A histidine sits in a short loop of the target, flanked by a glycine and a proline, with a side chain that can both form hydrogen bonds and lie against nonpolar groups. The target is a bacterial regulatory protein of the ArsR family, from Alphaproteobacteria.

Target sequence: MADPDTDPGQGPGGADIDDLAAVYRALGHPARLRILTELAARSQACCGEIVDVLPLAQSTVSQHLQVLKDAGLLTCDVRGRTCCYRLSETAITRAEGLSADLMQRLASSAGVGCRKGIEGKSMETSE

The starting binder is an 83-residue minibinder: SYEERRREIIEEFEDELRDQKEFYRDMVESVKEAAEEKGISEEGLEEFLEILEDAQEENLKDIYEIYAKRLKELDEEAEEENN

Predicted starting complex, target first:
Amino acid sequence: MADPDTDPGQGPGGADIDDLAAVYRALGHPARLRILTELAARSQACCGEIVDVLPLAQSTVSQHLQVLKDAGLLTCDVRGRTCCYRLSETAITRAEGLSADLMQRLASSAGVGCRKGIEGKSMETSE
Amino acid sequence: SYEERRREIIEEFEDELRDQKEFYRDMVESVKEAAEEKGISEEGLEEFLEILEDAQEENLKDIYEIYAKRLKELDEEAEEENN
Repeated sequence: MADPDTDPGQGPGGADIDDLAAVYRALGHPARLRILTELAARSQACCGEIVDVLPLAQSTVSQHLQVLKDAGLLTCDVRGRTCCYRLSETAITRAEGLSADLMQRLASSAGVGCRKGIEGKSMETSE
Repeated sequence: SYEERRREIIEEFEDELRDQKEFYRDMVESVKEAAEEKGISEEGLEEFLEILEDAQEENLKDIYEIYAKRLKELDEEAEEENN
């Protein structure tokens, strides 16, 4: 009557940190944050609607959309001759979880030999 | 004209580059202030800042590549018009 424990006790690996780094790269541009905010407010938007609210040429907006799509943060639904974008809720939820796990790890390392890492600067000498 | 379109592309490039650099600087300042406020270890802060710095380097590279491609496409259009 033993219960067979499947033991996928693997913790998060380097793939999780690599995934989070890719998300931070994609989010690290103000135009891309504006695109994401617009999509959150509208649930979806076609490229022309996004171009209308940004101070960028259409070809530049299209390249930012491609960066976001390649990072998995949005999906493109082709409707006729246009591509309409929406946020990937799965990717957003995963990124939120990975960010929280990273912040928790950083906070739990607090208090261990911590005073010396940031100072490396010459101090004014009074003598 | 070609000169006007070229100038517009360069101006957009310069604006986007400036915005990206300002965004990154403001973000780093905000992260450092939050880390002090929350007592995050110096090792944790340095690790997080390295991730952000790597992302910034890639984003700057992307900006250069995007606008180099647009200028190349403009040159190709001008050659087709003159032929």

Every structure and outcome here is computed, and none is measured. Each step makes substitutions in the binder and is compared with the baseline, the best design so far. That is initially the starting design, which has no reliable modelled position on the target.

What does E16L/F23V/D62E do, with two substitutions in the binder's first helix and one in its second?

Result: It is predicted to be harmful. An acid turns nonpolar, an aromatic ring gives way to valine and another acid lengthens. Neither design docks convincingly, so contacts cannot explain the decline.

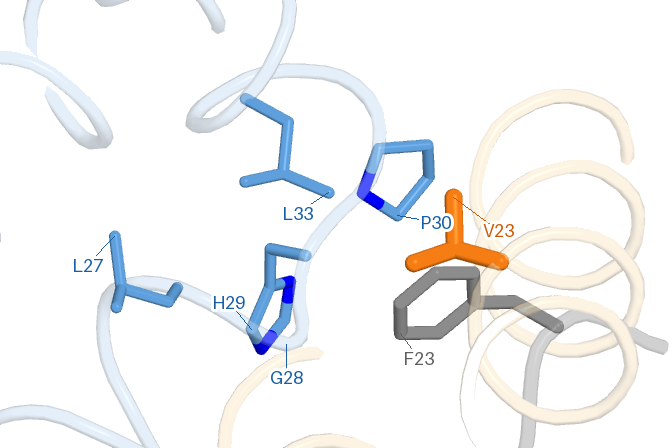
F23V near target L27, G28, H29, P30 and L33, with the old side chain gray, the new one orange and target residues blue. The close-ups each come from a single predicted structure, whose polar contacts are dashed; the description keeps to bonds found in a majority of the models.

How does Y67R, in the second helix, fare?

Result: The variant is a poorer predicted binder. A flexible positive charge replaces an aromatic ring, but there is still no dependable interface to interpret.

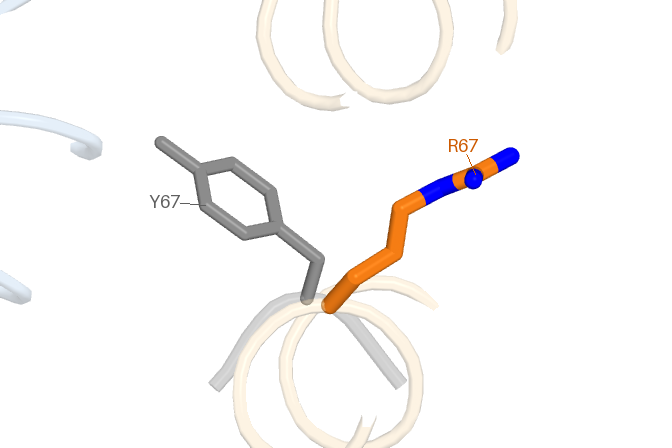
Y67R, with the old binder laid onto the new pose and no target residue close enough to draw.

What about F23W/E42L, one substitution in each helix?

Result: The pair is expected to hurt. Both add hydrophobic surface, yet the binder's placement stays uncertain and the cause is unclear.

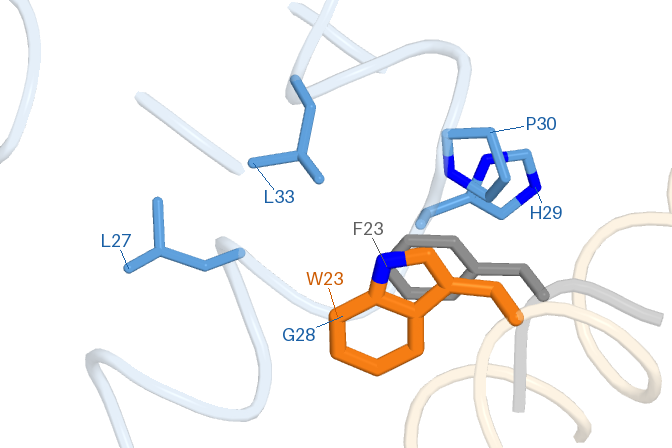
F23W near target L27, G28, H29, P30 and L33.

What happens with I63Q, in the second helix?

Result: It is predicted to stabilize the complex and becomes the baseline. The binder now docks in a defined way, with its new glutamine hydrogen-bonded to target H29. Isoleucine's side chain cannot make that bond, so the amide plausibly helps settle the orientation.

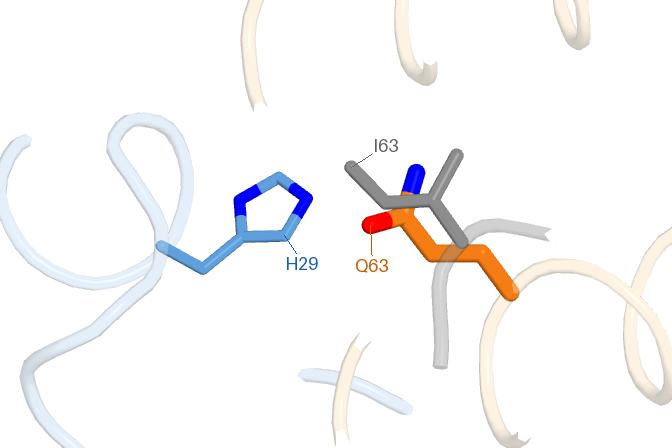
I63Q beside target H29.

How does E12V/E37D, in the first helix, work together with Y67L?

Result: The set is predicted to diminish binding greatly, and the defined placement disappears. Binder E12 had rested against target L56 and hydrogen-bonded to target T60 and the A57 backbone, bonds that valine cannot supply. That is the likeliest cause, since binder E37 and Y67 only grazed the target.

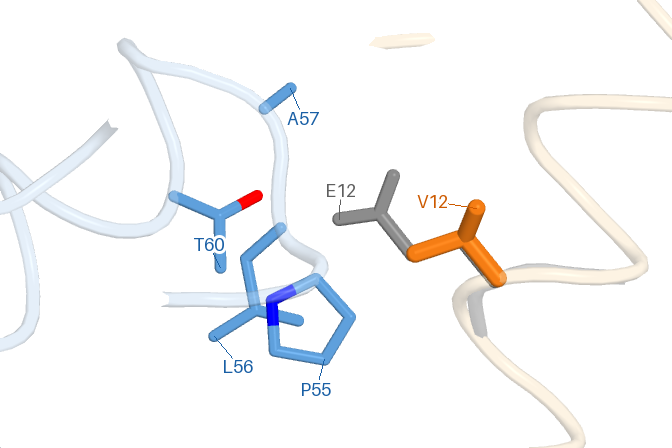
E12V near target P55, L56, A57 and T60, with the variant laid onto the earlier pose.

What follows from G44D, early in the second helix?

Result: It is predicted to be very harmful. The glycine only brushed target L106, yet with aspartate no reliable docking remains. There may be little room for a side chain here, or the binder may need glycine's backbone freedom.

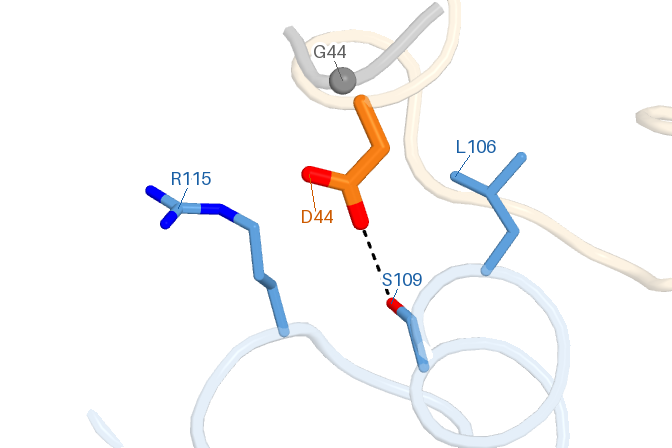
G44D near target L106, S109 and R115.

What is the effect of E16R/E58D/N59V, spanning both helices?

Result: The combination is expected to hurt badly, leaving the binder without a settled position. Binder E16 had hydrogen-bonded to target H29 and H64, and binder N59 to target R32 and the backbone of R25 and G28. Arginine reverses the first residue's charge, and valine removes the second's amide. Binder E58, which lay against target R25, also shortens, so the blame cannot be assigned.

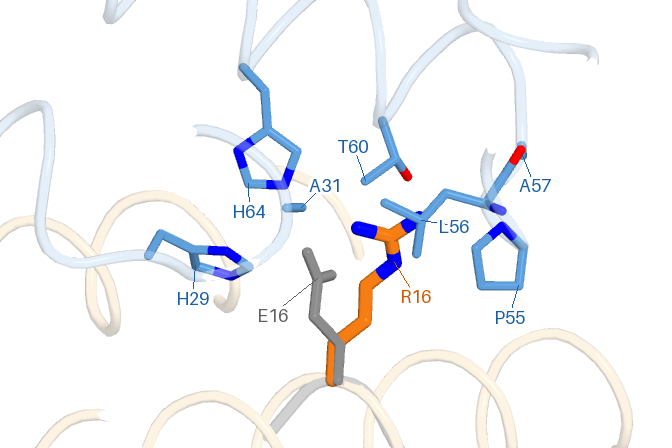
E16R near target H29, A31, L56, T60 and H64, with the variant laid onto the earlier pose.

And E12M/Y67Q, again one substitution per helix?

Result: This is a much poorer predicted binder, with no trustworthy interface. Methionine could cover target L56 but cannot reproduce glutamate's hydrogen bonds. As with valine, however, position 67 changes too, so E12 is not tested alone.

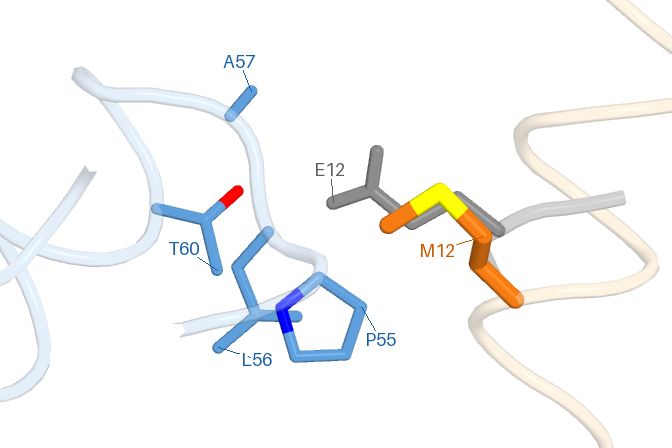
E12M near target P55, L56, A57 and T60.

What comes of E58G, in the middle of the second helix?

Result: It is predicted to boost binding and is carried forward. Glutamate lay against target R25, whereas glycine hydrogen-bonds to that arginine through its backbone. Binder I40 also gains contact with target A107. Glycine usually weakens a helix, but here it may permit a closer approach.

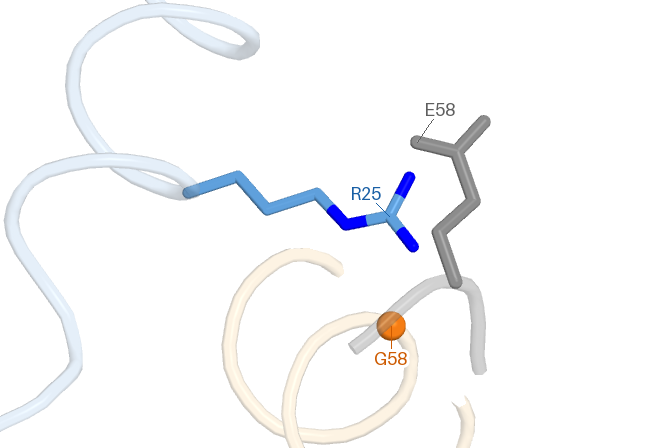
E58G beside target R25.

How does the design respond to E12Y in the first helix with N59Q/K69Q in the second?

Result: The three are predicted to destabilize the complex severely, and docking becomes uncertain. Tyrosine replaces the acid that bonded to target A57 and T60. Glutamine keeps the amide of binder N59, but may be too long for its bonds to target R25, G28 and R32. Binder K69 had little contact, making the other two likelier causes.

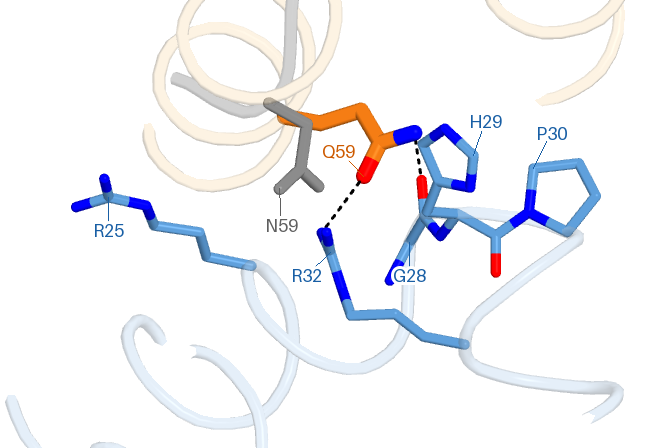
N59Q near target R25, G28, H29, P30 and R32.

What does Q20N/G44Y do, pairing a shorter amide in the first helix with a ring in the second?

Result: It is expected to hurt greatly, and no convincing placement survives. Asparagine may fall short of target H29 and P30, which binder Q20 covered. Tyrosine, like aspartate earlier, may not fit where glycine sat.

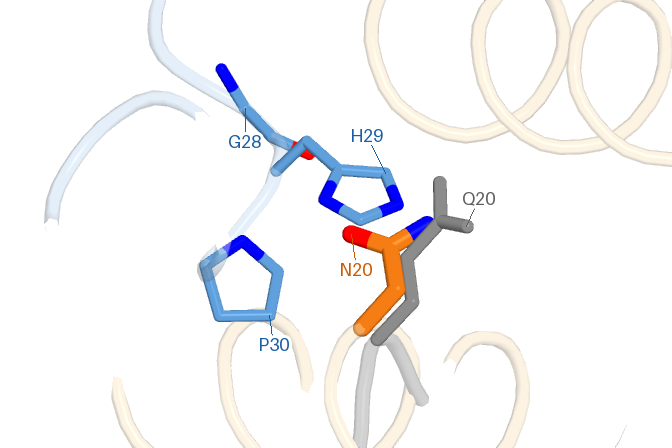
Q20N near target G28, H29 and P30, with the variant laid onto the earlier pose.

What about Q20L/K38R/I40F, in the first helix and the loop after it?

Result: The trio is expected to help and becomes the baseline. Binder L20 keeps contact with target H29, though not P30, while R38 remains peripheral. Binder F40 covers target L106 and A107, as isoleucine did, and also reaches M103, a nonpolar patch that should suit a ring. Binder Y24 gains a hydrogen bond to the target G28 backbone, while binder E16 loses both histidines. No single substitution can take the credit.

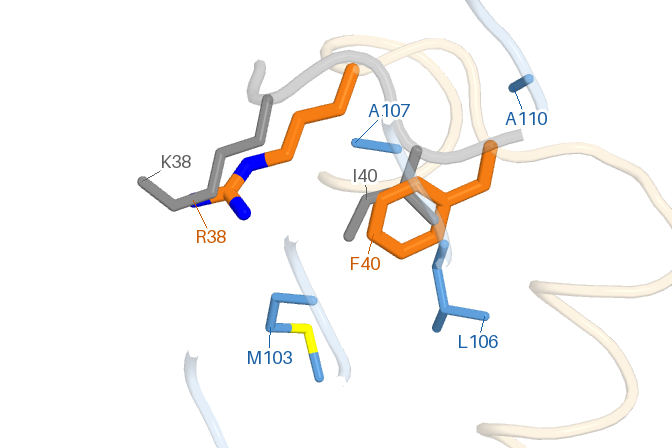
I40F and K38R near target M103, L106, A107 and A110.

What happens with F23L, in the first helix?

Result: It is predicted to be harmless but no improvement, so phenylalanine stays. Leucine covers the same target G28, P30 and L33 and adds H29. Binder E16 regains histidine contacts while binder Y24 loses target G28, changes that may cancel out.

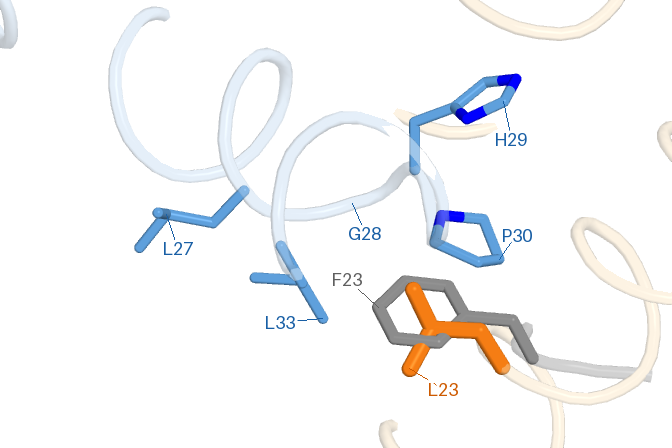
F23L near target L27, G28, H29, P30 and L33.

How does L20I, a turn earlier, compare?

Result: It is predicted to diminish binding. Both isomers touch target H29. Binder F40 loses target M103, while binder E16 recovers its bond to target H64. These shifts give no clear explanation, though isoleucine's branching near the backbone may suit the helix less well.

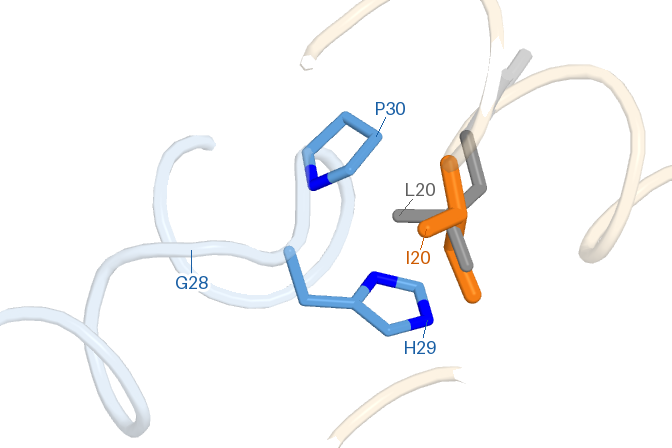
L20I near target G28, H29 and P30.

What if N59L/Q63I makes two amides in the second helix nonpolar?

Result: The pair is predicted to be very harmful, and the binder loses its defined position. Neither new side chain can keep the hydrogen bonds to target R25, G28, H29 and R32. This agrees with the earlier gain from I63Q.

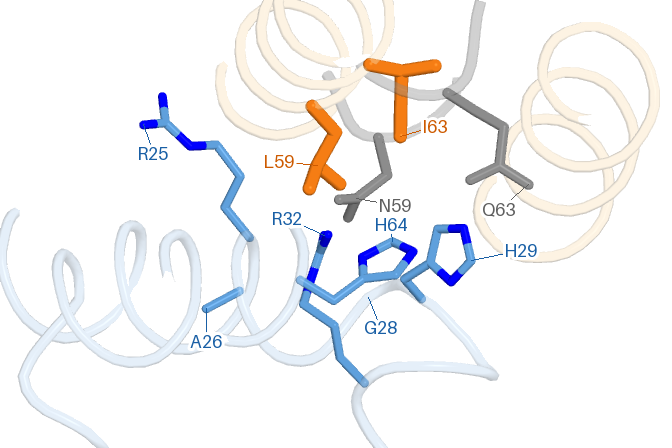
N59L and Q63I near target R25, A26, G28, H29, R32 and H64.

What does A34L/I66H bring, with one substitution in each helix?

Result: It gives a better predicted binder, which is kept. Binder I66 lay against target Q63, whereas histidine also reaches target S59 and T60 and hydrogen-bonds to T60. A polar ring plausibly suits this polar surface, though the new light contact of binder L34 with target M103 may contribute. Binder E16 bonds to both histidines again, while binder Q63 loses its bond to target H29 and binder F40 loses target M103.

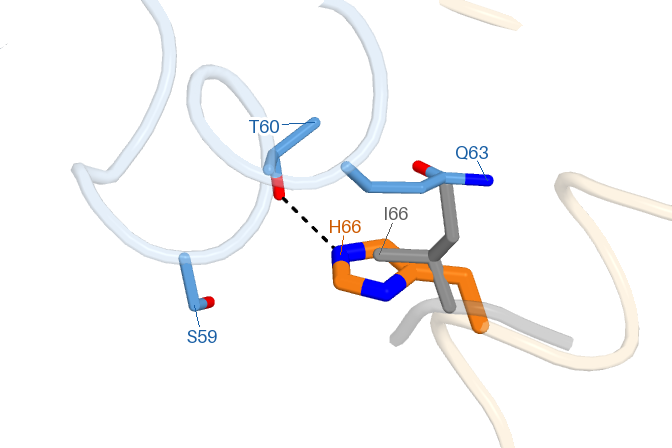
I66H near target S59, T60 and Q63.

How does F23W in the first helix fare with Q56H/Q63N in the second?

Result: Predicted binding is essentially unchanged, and the baseline stays. Tryptophan covers the same target residues as phenylalanine, and position 56 makes no lasting contact either way. Binder Q63 had been bonding to the target's own Q63, while the shorter asparagine only skims target H29. Binder L52 gains target Y24, perhaps offsetting binder Y24's loss of target G28.

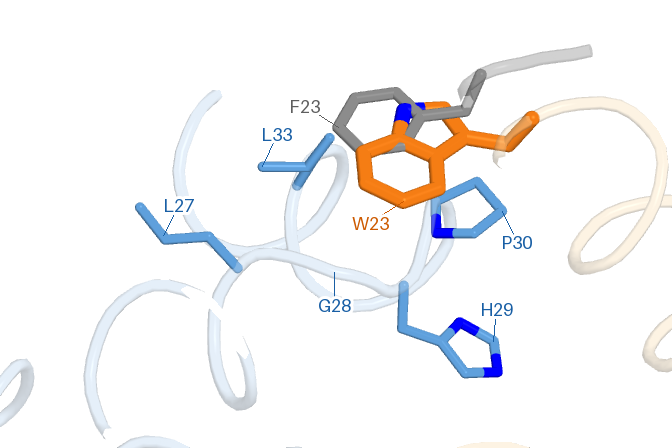
F23W near target L27, G28, H29, P30 and L33.

What is the effect of R38K/I51L, a conservative substitution in each helix?

Result: The pair is predicted to be neutral and is not kept. Either positive residue just grazes target A107, and leucine meets target A21 and Y24 as isoleucine does. Binder S41 loses its hydrogen bond to target S109 without evident cost.

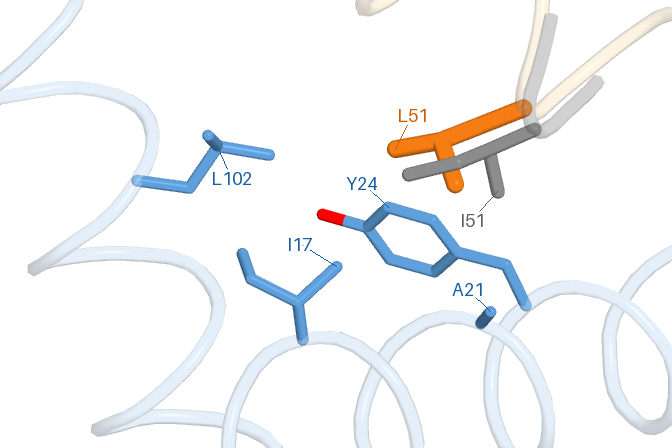
I51L near target I17, A21, Y24 and L102.

The best design overall carries Q20L/A34L/K38R/I40F/E58G/I63Q/I66H. It is a far better predicted binder than the start, with a confidently modelled interface.

Final sequence: SYEERRREIIEEFEDELRDLKEFYRDMVESVKELAEERGFSEEGLEEFLEILEDAQEGNLKDQYEHYAKRLKELDEEAEEENN

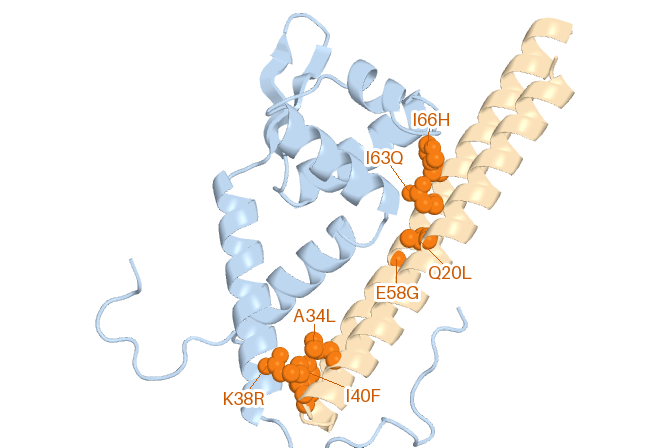
The final complex, with the target pale blue, the binder pale orange and side chains that differ from the start as orange spheres.

What does this target want from a binder? The predictions favor polar partners around its histidine loop and nearby threonine. Binder E16 bonds to target H29 and H64, N59 to target R32 and the R25 and G28 backbone, and E12, H66 and R70 to target T60. Position 63 favors an amide, and target R25 meets binder G58's backbone and forms a salt bridge with binder D62.

The models also favor hydrophobic cover: binder L20 on target H29, phenylalanine or leucine at 23 over target P30 and L33, F40 on target L106 and A107, F48 on target Y24, L102 and M103, and I51 on target A21 and Y24.

They argue against replacing binder G44 or putting isoleucine at 20 or 63. Changes to binder E12, E16 and N59 also look risky, although each is tested only alongside other substitutions.